# Designing an antibody against HypA

The target is hydrogenase maturation factor HypA, from a marine sediment metagenome.

Target sequence: MHELPVTQEMFSLIMKYAEENNAKKINSVSLKIGSLSTIIPENVKFYFEILSKNTIAERAELIFEKEKSKAYCINCKEDFEIEDLDLVCKKCGKENVFIRPDIGFIIKSITID

Starting antibody Fv, numbered sequentially along each chain: VH: QVQLVQSGAEVKKPGSSVKVSCKASGGSISYSAISWVRQAPGQGLEWMGWILLIEDTTNYAQKFQGRVIITADESSNTAYMELNSLKSEDTAVYYCAKERELRLGNVYIYPDGIMDIWGQGTMVTVSS VL: DIVLTQTPLSLPVSLGDQASISCRSSQSLLHSNGNTYLHWYLQKPGQSPKLLIYKVSNRASGVPDRFSGSGSGTDFTLKISRVEAEDLGVYFCSQSGYGYETTFGAGTKLELK

This is the structural model for those sequences.
């Protein structure tokens, strides 16, 4: 499943964060995903419930925010929003672009006790 | 691993502008917040603002709002700080600093303001 | 808009002494998400600042264990168990709370008697 590896990475990273902060409990994780992401939040929540059982992250709320993906035109040195994988700069017409790093997850905040 | 190398010292007249560069090597700035901090001679540290490229956002200290412009060029892995309408009080060493980033695979934690890599500083002298 | 007040502003020591530096915040640094964003930097003469302690008590990579941080709420302390010559310089506390501008204390100069 596409979501299982990224959910494992997320779980590992939040547990490391909690250790650094001597957390007693993880209450919520706020997440951002890009609009071009194929990640389904419900699948992430399902895997997270399994991974977090009997840990300080058990029953933590996962809060998802979906954000429009962006690309950067190296020629124009400008960002532009993308709705699909049409990787052509809208201003100059060149394909010398790269997608902003939003393919996976961005953990915006972790609420702890 | 990451190193930040800043542009050389500058002498400016009041009313002019300065643009300091901060080139990163050993890692990409695309996943980082780059902060700018200044230090007047014999004084403490003063945060000016940051740029966070993963969010395509900037955040300026209120004191510098309207005078400071922080930008980045990802293709050259370089951040810039421009300070306009210079006054003698702006004489200082200007530092760029990269915040600590936490990543595993495609998962990234938003930076929390911990500046673990600093540039060497750029002396800007504003005198008539 | 958080003010950090360091005491003392100057701390004369002999090599081998224990040193203690205080940082007091104008308001609690315990964020609503349960994190405390209080850090310590050392600026040695003629050098850039260097991260020493992050999030109250975590030593940065390469920082000797004679450095320790503690505190909560509004009151924080940096201790050096045995001062060495390489520890001389100016110590700054800093806060970076989510939703606030980053601020620094005025600094504490650790210097030889």
């Amino acid at each position: 499943m596409h979501e299982l590896p990224v959910t494992q990475e997320m779980f590992s990273l939040i547990m490391k964060y909690a250790e650094e902060n001597n957390a007693k409990k993880i209450n919520s994780v706020s997440l951002k995903i890009g609009s071009l992401s194929t990640i389904i939040p419900e699948n992430v929540k399902f895997y997270f419930e399994i991974l977090s059982k009997n840990t300080i992250a058990e029953r933590a709320e996962l809060i998802f925010e979906k954000e429009k993906s962006k690309a950067y035109c190296i020629n124009c040195k400008e960002d532009f929003e993308i709705e699909d994988l049409d990787l052509v700069c809208k201003k100059c017409g060149k394909e010398n672009v790269f997608i902003r790093p939003d393919i996976g997850f961005i953990i915006k905040s972790i609420t702890i006790d | 691993q990451v190193q930040l190398v800043q542009s050389g010292a500058e002498v400016k007249k009041p009313g002019s502008s300065v643009k300091v560069s901060c080139k990163a090597s050993g890692g990409s700035i695309s996943y980082s917040a780059i902060s700018w901090v200044r230090q007047a001679p014999g004084q403490g540290l003063e945060w000016m603002g940051w740029i966070l490229l993963i969010e395509d956002t900037t955040n300026y200290a209120q004191k510098f709002q309207g005078r400071v412009i922080i930008t980045a060029d990802e293709s050259s892995n370089t951040a810039y700080m421009e300070l306009n309408s210079l006054k003698s009080e702006d004489t200082a060493v200007y530092y760029c600093a990269k915040e600590r980033e936490l990543r595993l695979g495609n998962v990234y934690i938003y930076p929390d303001g911990i500046m673990d890599i600093w540039g060497q500083g750029t002396m800007v002298t504003v005198s008539s | 808009d958080i003010v950090l007040t360091q005491t003392p502003l100057s701390l004369p020591v002999s090599l081998g002494d224990q040193a203690s530096i205080s940082c007091r915040s104008s308001q609690s640094l315990l964020h609503s998400n349960g994190n405390t964003y209080l850090h310590w930097y050392l600026q040695k003469p003629g050098q850039s600042p260097k991260l020493l302690i992050y999030k109250v008590s975590n030593r940065a990579s390469g920082v000797p264990d004679r450095f320790s941080g503690s505190g909560s709420g509004t009151d924080f302390t940096l201790k050096i168990s045995r001062v060495e010559a390489e520890d001389l310089g100016v110590y700054f506390c800093s806060q970076s709370g989510y939703g606030y501008e980053t601020t620094f204390g005025a600094g504490t100069k650790l210097e030889l008697k």

All structures and effects here come from computation rather than experiment.

## Heavy V107D and Y108P, light G34D

Heavy Val107 packs against target Glu9, Met10, Leu13, Phe105 and Ile107. Heavy Tyr108 forms backbone hydrogen bonds with the last two, and light Gly34 grazes target Ile112. Does this mutant gain or lose affinity?

Prediction: It loses a great deal, and no reliable pose emerges. Aspartate probably suits the largely hydrophobic patch poorly, and proline lacks the backbone NH used in strand pairing.

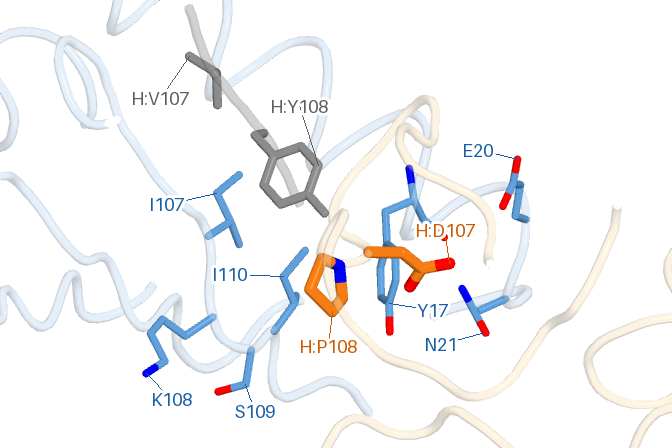
Heavy V107D and Y108P overlaid near target Tyr17 and Ile107, with old side chains gray, new ones orange and target residues blue. Throughout, dashed lines are the polar contacts of just the one model drawn; the text follows the consensus of the predictions, so the two can differ.

## Heavy L102Y, light Y98Q

Heavy Leu102 brushes target Leu13, Tyr17 and Glu20, while light Tyr98 brushes target Lys108. How does affinity change?

Prediction: It rises, and both mutations are kept. Heavy Tyr102 packs against all three helix residues and hydrogen-bonds to Glu20, while light Gln98 remains peripheral. The tyrosine's reach and hydroxyl plausibly outweigh a lost salt bridge between heavy Glu55 and target Lys32, though neither mutation is tested alone.

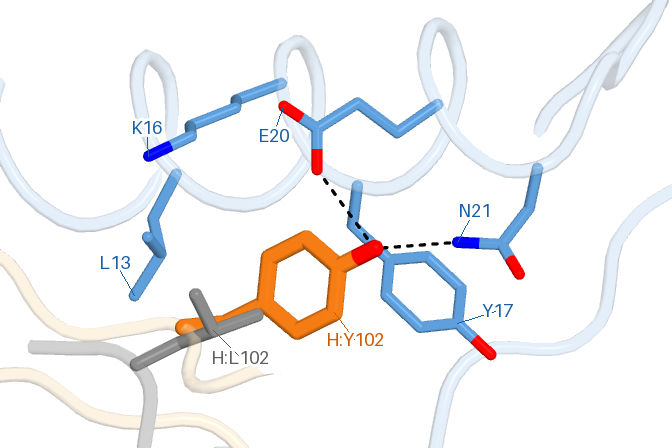
Heavy L102Y beside target Leu13, Tyr17 and Glu20.

## Heavy L104A and Y110F

Heavy Leu104 rests on target Glu9. Heavy Tyr110 lies against target Ile106 and Lys108, its backbone bonded to Ile107. How does this mutant fare against the best design so far?

Prediction: It fares worse and is dropped. Heavy Ala104 touches target Glu9 and Leu13, and heavy Phe110 keeps the tyrosine's contacts, so the contacts leave the decline unexplained.

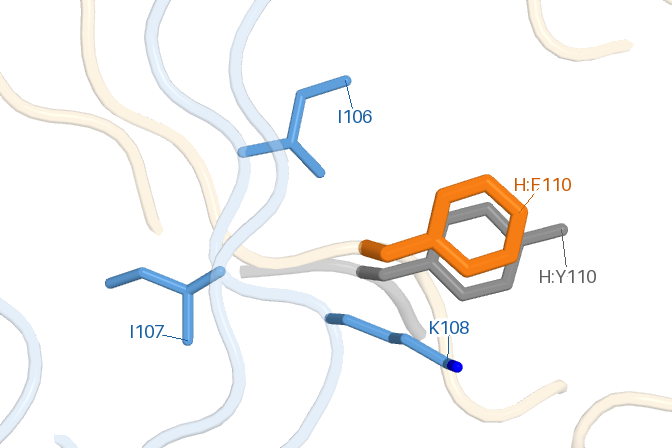
Heavy Y110F beside target Ile106, Ile107 and Lys108.

## Heavy L104A and Y110F, light N35Q

The same heavy pair is joined by a mutation at light Asn35, which now only skims target Ser109, Ile110 and Thr111. Is it true that binding changes very little?

Prediction: False; binding improves, and all three are kept. Light Gln35 hydrogen-bonds to target Tyr17 and the Ile110 backbone, and packs on Tyr17 and Ile112. Only N35Q separates this mutant from the previous one, so it earns the credit. Its extra methylene probably lets the amide bridge helix and strand.

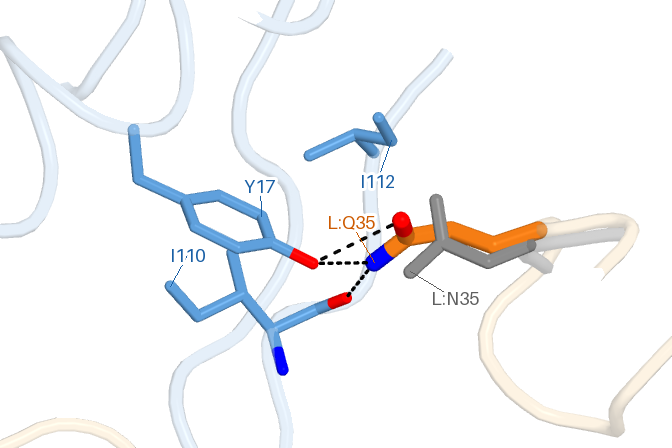
Light N35Q overlaid near target Tyr17, Ile110 and Ile112.

## Heavy Y108P, light G34T and Y54I

Heavy Tyr108 pairs with the target strand, light Gly34 sits near target Ile112, and light Tyr54 packs on target Glu20 and hydrogen-bonds to its backbone. What is the effect on binding?

Prediction: Decline, and a steep one, leaving no trustworthy pose. Proline may again disrupt strand pairing, and isoleucine cannot replace the tyrosine's hydroxyl.

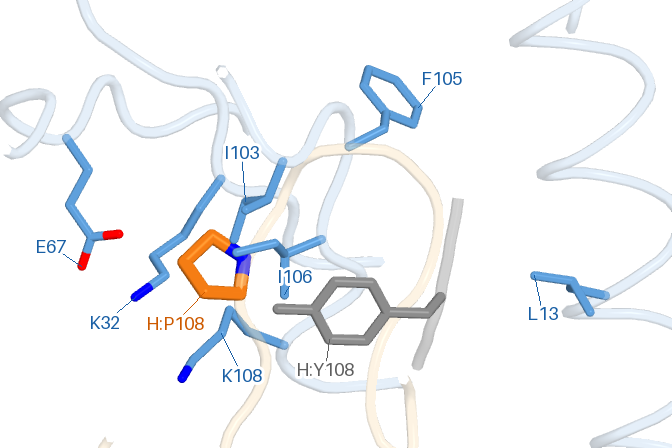
Heavy Y108P overlaid near target Ile103, Phe105 and Ile106.

## Heavy D56G and Y102L, light Q35D

Heavy Asp56 lies near the like-charged target Asp79. Heavy Tyr102 hydrogen-bonds to target Glu20, and light Gln35 to target Tyr17 and Ile110. Is affinity gained or lost?

Prediction: Much is lost, and the pose is uncertain. Any relief from repulsion is probably outweighed because leucine lacks a hydroxyl and aspartate cannot donate a hydrogen bond as glutamine does.

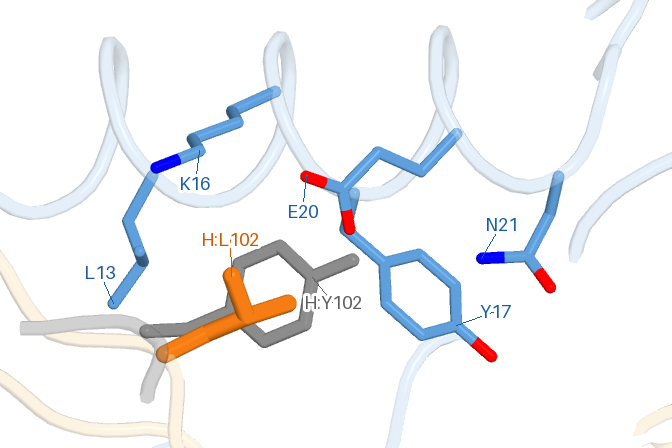
Heavy Y102L beside target Lys16, Tyr17 and Glu20.

## Heavy I54L, Y102D and V107I

Heavy Ile54 touches target Ile103, heavy Tyr102 covers target Lys16, Tyr17 and Glu20, and heavy Val107 sits between the target's helix and strand. What happens to affinity?

Prediction: It falls sharply, with no dependable pose. Aspartate may repel target Glu20, and isoleucine may crowd the valine's niche, but these effects cannot be separated.

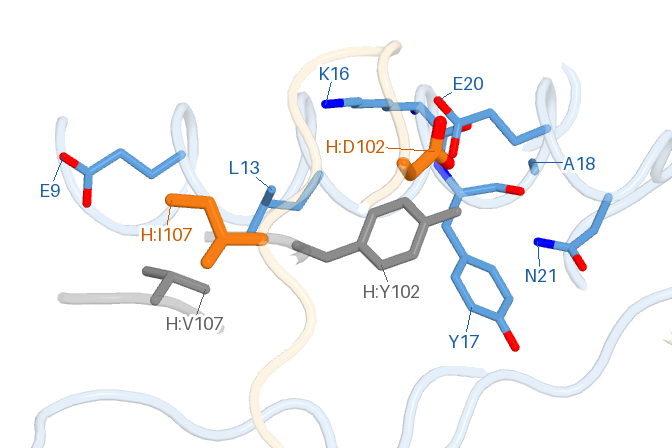
Heavy V107I and Y102D overlaid near target Leu13, Tyr17 and Glu20.

## Heavy A33L and I114P

Neither heavy Ala33 nor heavy Ile114 makes lasting contact with the target. How does this mutant compare with the best design so far?

Prediction: It fares about equally and is not adopted. Both new residues also stay clear of the target, which may be why so little changes.

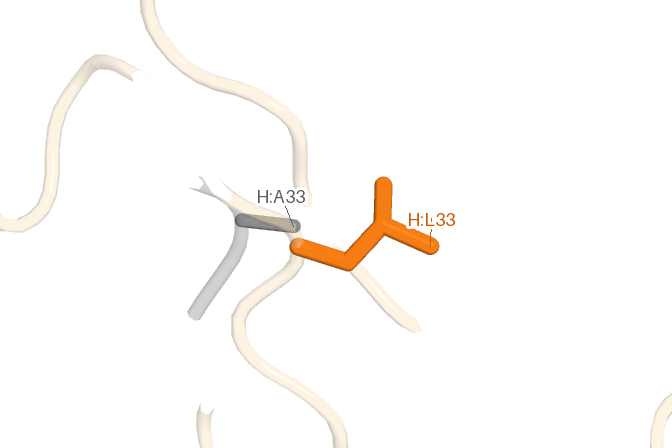
Heavy A33L, with no target residue close enough to show.

## Heavy F110I, light N33S and Y54I

Heavy Phe110 packs on target Lys108, and light Tyr54 on target Glu20. Light Asn33 contacts target Ser109, Thr111 and the Ile112 backbone. True or false: binding hardly changes?

Prediction: False; binding deteriorates. Heavy Ile110 preserves strand pairing, but light Ser33 only grazes the target and light Ile54 loses contact. The shorter light-chain side chains probably fall short of their partners.

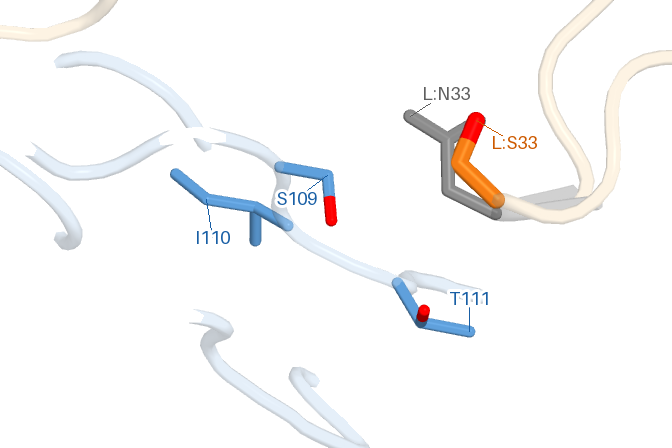
Light N33S beside target Ser109, Ile110 and Thr111.

## Heavy Y102R and I109L, light N58G

Heavy Tyr102 lies along the target helix, and heavy Ile109 packs on target Leu13, Tyr17 and Ile107. Light Asn58 touches target Asn21 and hydrogen-bonds to Asn22. Which word describes the effect on binding?

Prediction: Decline. Heavy Arg102 forms no salt bridge with target Glu20, heavy Leu109 loses target Leu13, and light Gly58 loses contact. Thinner coverage of the helix is the likely cause.

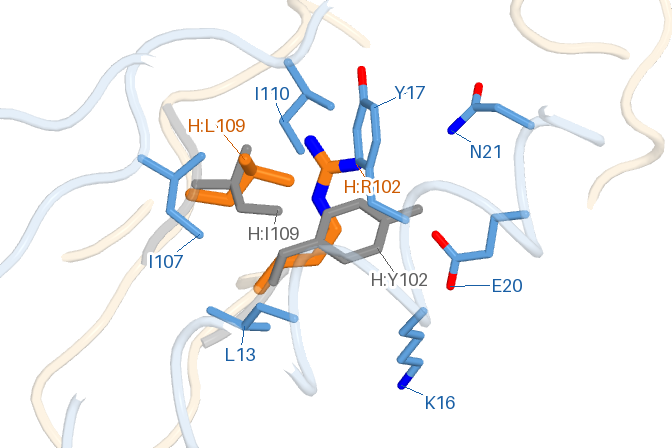
Heavy I109L and Y102R near target Leu13, Tyr17 and Glu20.

## Heavy R103E, light Y37W

Heavy Arg103 just reaches target Leu13, and light Tyr37 has no stable target contact. Does the mutant gain or lose affinity?

Prediction: It loses heavily. Neither position gains a contact, while heavy Asp112 lets go of target Tyr17 and light Lys55 stops packing on target Asn21. The charge reversal or the bulkier ring may disturb neighboring loops.

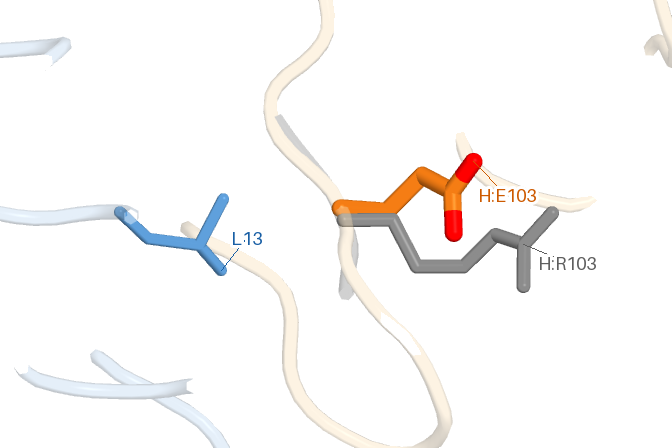
Heavy R103E beside target Leu13.

## Heavy R103L, light N58Q

Heavy Arg103 skims target Leu13, while light Asn58 engages target Asn21 and Asn22. Which way does affinity move?

Prediction: It falls steeply, and no credible pose remains. A longer amide may fit poorly at light 58, or the arginine may support its own loop. The contacts cannot settle this.

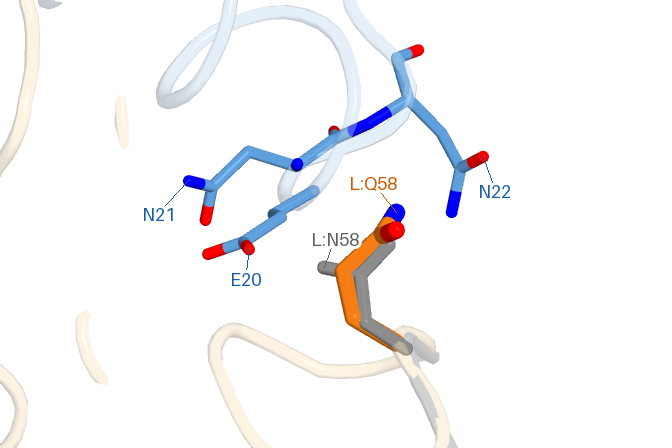
Light N58Q overlaid near target Glu20, Asn21 and Asn22.

## Heavy I54T, light K55Q and N58P

Heavy Ile54 packs on target Ile103. Light Lys55 hydrogen-bonds to target Tyr17 and Asn21, and light Asn58 to target Asn22. How does this mutant fare against the best design so far?

Prediction: It fares far worse. The antibody adopts a different pose, with none of the new residues holding the target. Losing polar anchors at the helix end may contribute.

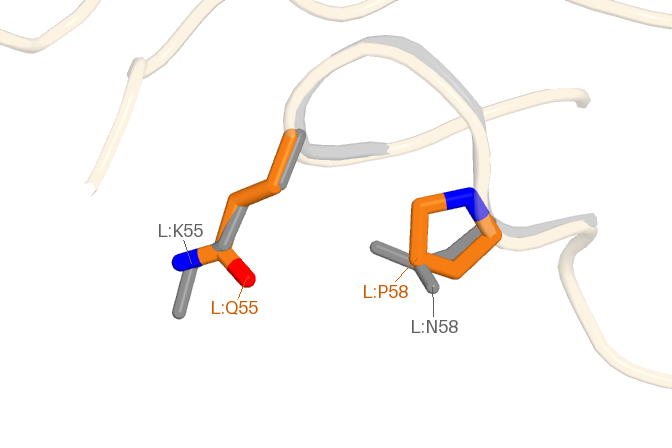
Light K55Q and N58P in overlay, with no target residue close enough to show.

## Heavy E99G and I114P, light G97S

Heavy Glu99, heavy Ile114 and light Gly97 all lack persistent target contacts. Is it true that binding stays much the same?

Prediction: False; binding improves, and all three are kept. None of the new residues engages the target, and hydrogen bonds to target Lys108 and Ser109 disappear, so contacts do not explain the gain. A change in loop shape is possible, but no single mutation can be credited.

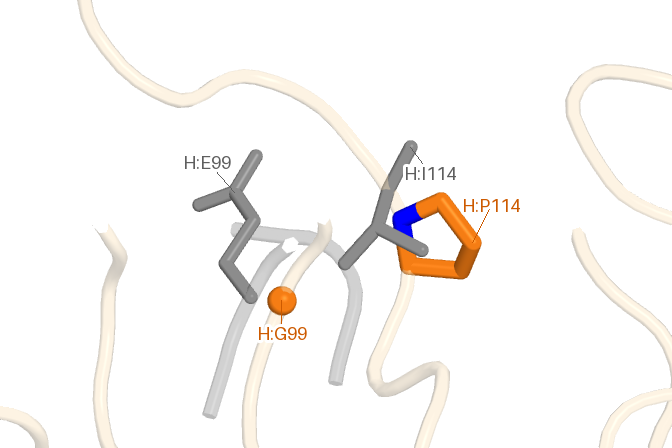
Heavy E99G and I114P, with no target residue close enough to show.

## Heavy A104V and Y108W, light N58R

Heavy Ala104 touches target Glu9 and Leu13, heavy Tyr108 packs on target Ile103 and Ile106, and light Asn58 bonds to target Asn22. What follows for binding?

Prediction: Decline, a severe one, without a reliable pose. All three replacements are larger, so crowding is plausible, although leucine was accommodated at heavy 104 earlier.

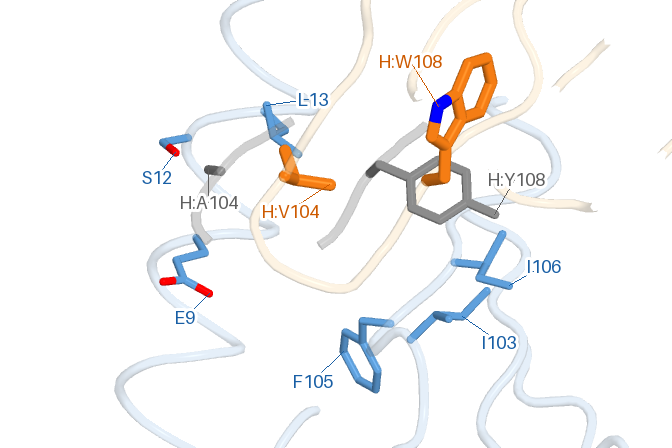
Heavy Y108W and A104V overlaid near target Glu9, Leu13 and Ile106.

## What this target wants from a binder

The best design carries heavy E99G, L102Y, L104A, Y110F and I114P with light N35Q, G97S and Y98Q. It is predicted to bind far better than the starting antibody, with a confidently modelled interface.

Final sequence: VH: QVQLVQSGAEVKKPGSSVKVSCKASGGSISYSAISWVRQAPGQGLEWMGWILLIEDTTNYAQKFQGRVIITADESSNTAYMELNSLKSEDTAVYYCAKGREYRAGNVYIFPDGPMDIWGQGTMVTVSS VL: DIVLTQTPLSLPVSLGDQASISCRSSQSLLHSNGQTYLHWYLQKPGQSPKLLIYKVSNRASGVPDRFSGSGSGTDFTLKISRVEAEDLGVYFCSQSSQGYETTFGAGTKLELK

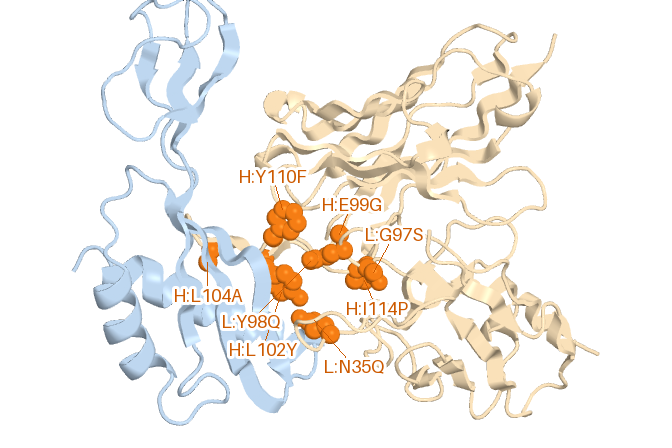
The whole final complex, with the target pale blue, the binder pale orange and mutated side chains as orange spheres.

The predictions favor a heavy CDR3 that pairs its backbone with target Phe105 and Ile107 through aromatic residues at heavy 108 and 110. Branched hydrophobic side chains, heavy Val107 and Ile109, pack between that strand and the helix around target Leu13.

Along the target helix, they favor heavy Tyr102 and a salt bridge from heavy Arg100, both at Glu20. Light Tyr54, Lys55 and Asn58 supply hydrogen bonds from target Tyr17 to Asn22. Light Asn33 holds the strand's far end, and light Gln35, the one individually supported gain, links target Tyr17 to Ile110.

They disfavor mutants with proline in the paired strand, aspartate at heavy 102, heavy 107 or light 35, or replacements for heavy Arg103 or light Asn58. These mutations all come in combinations, so each warning is tentative.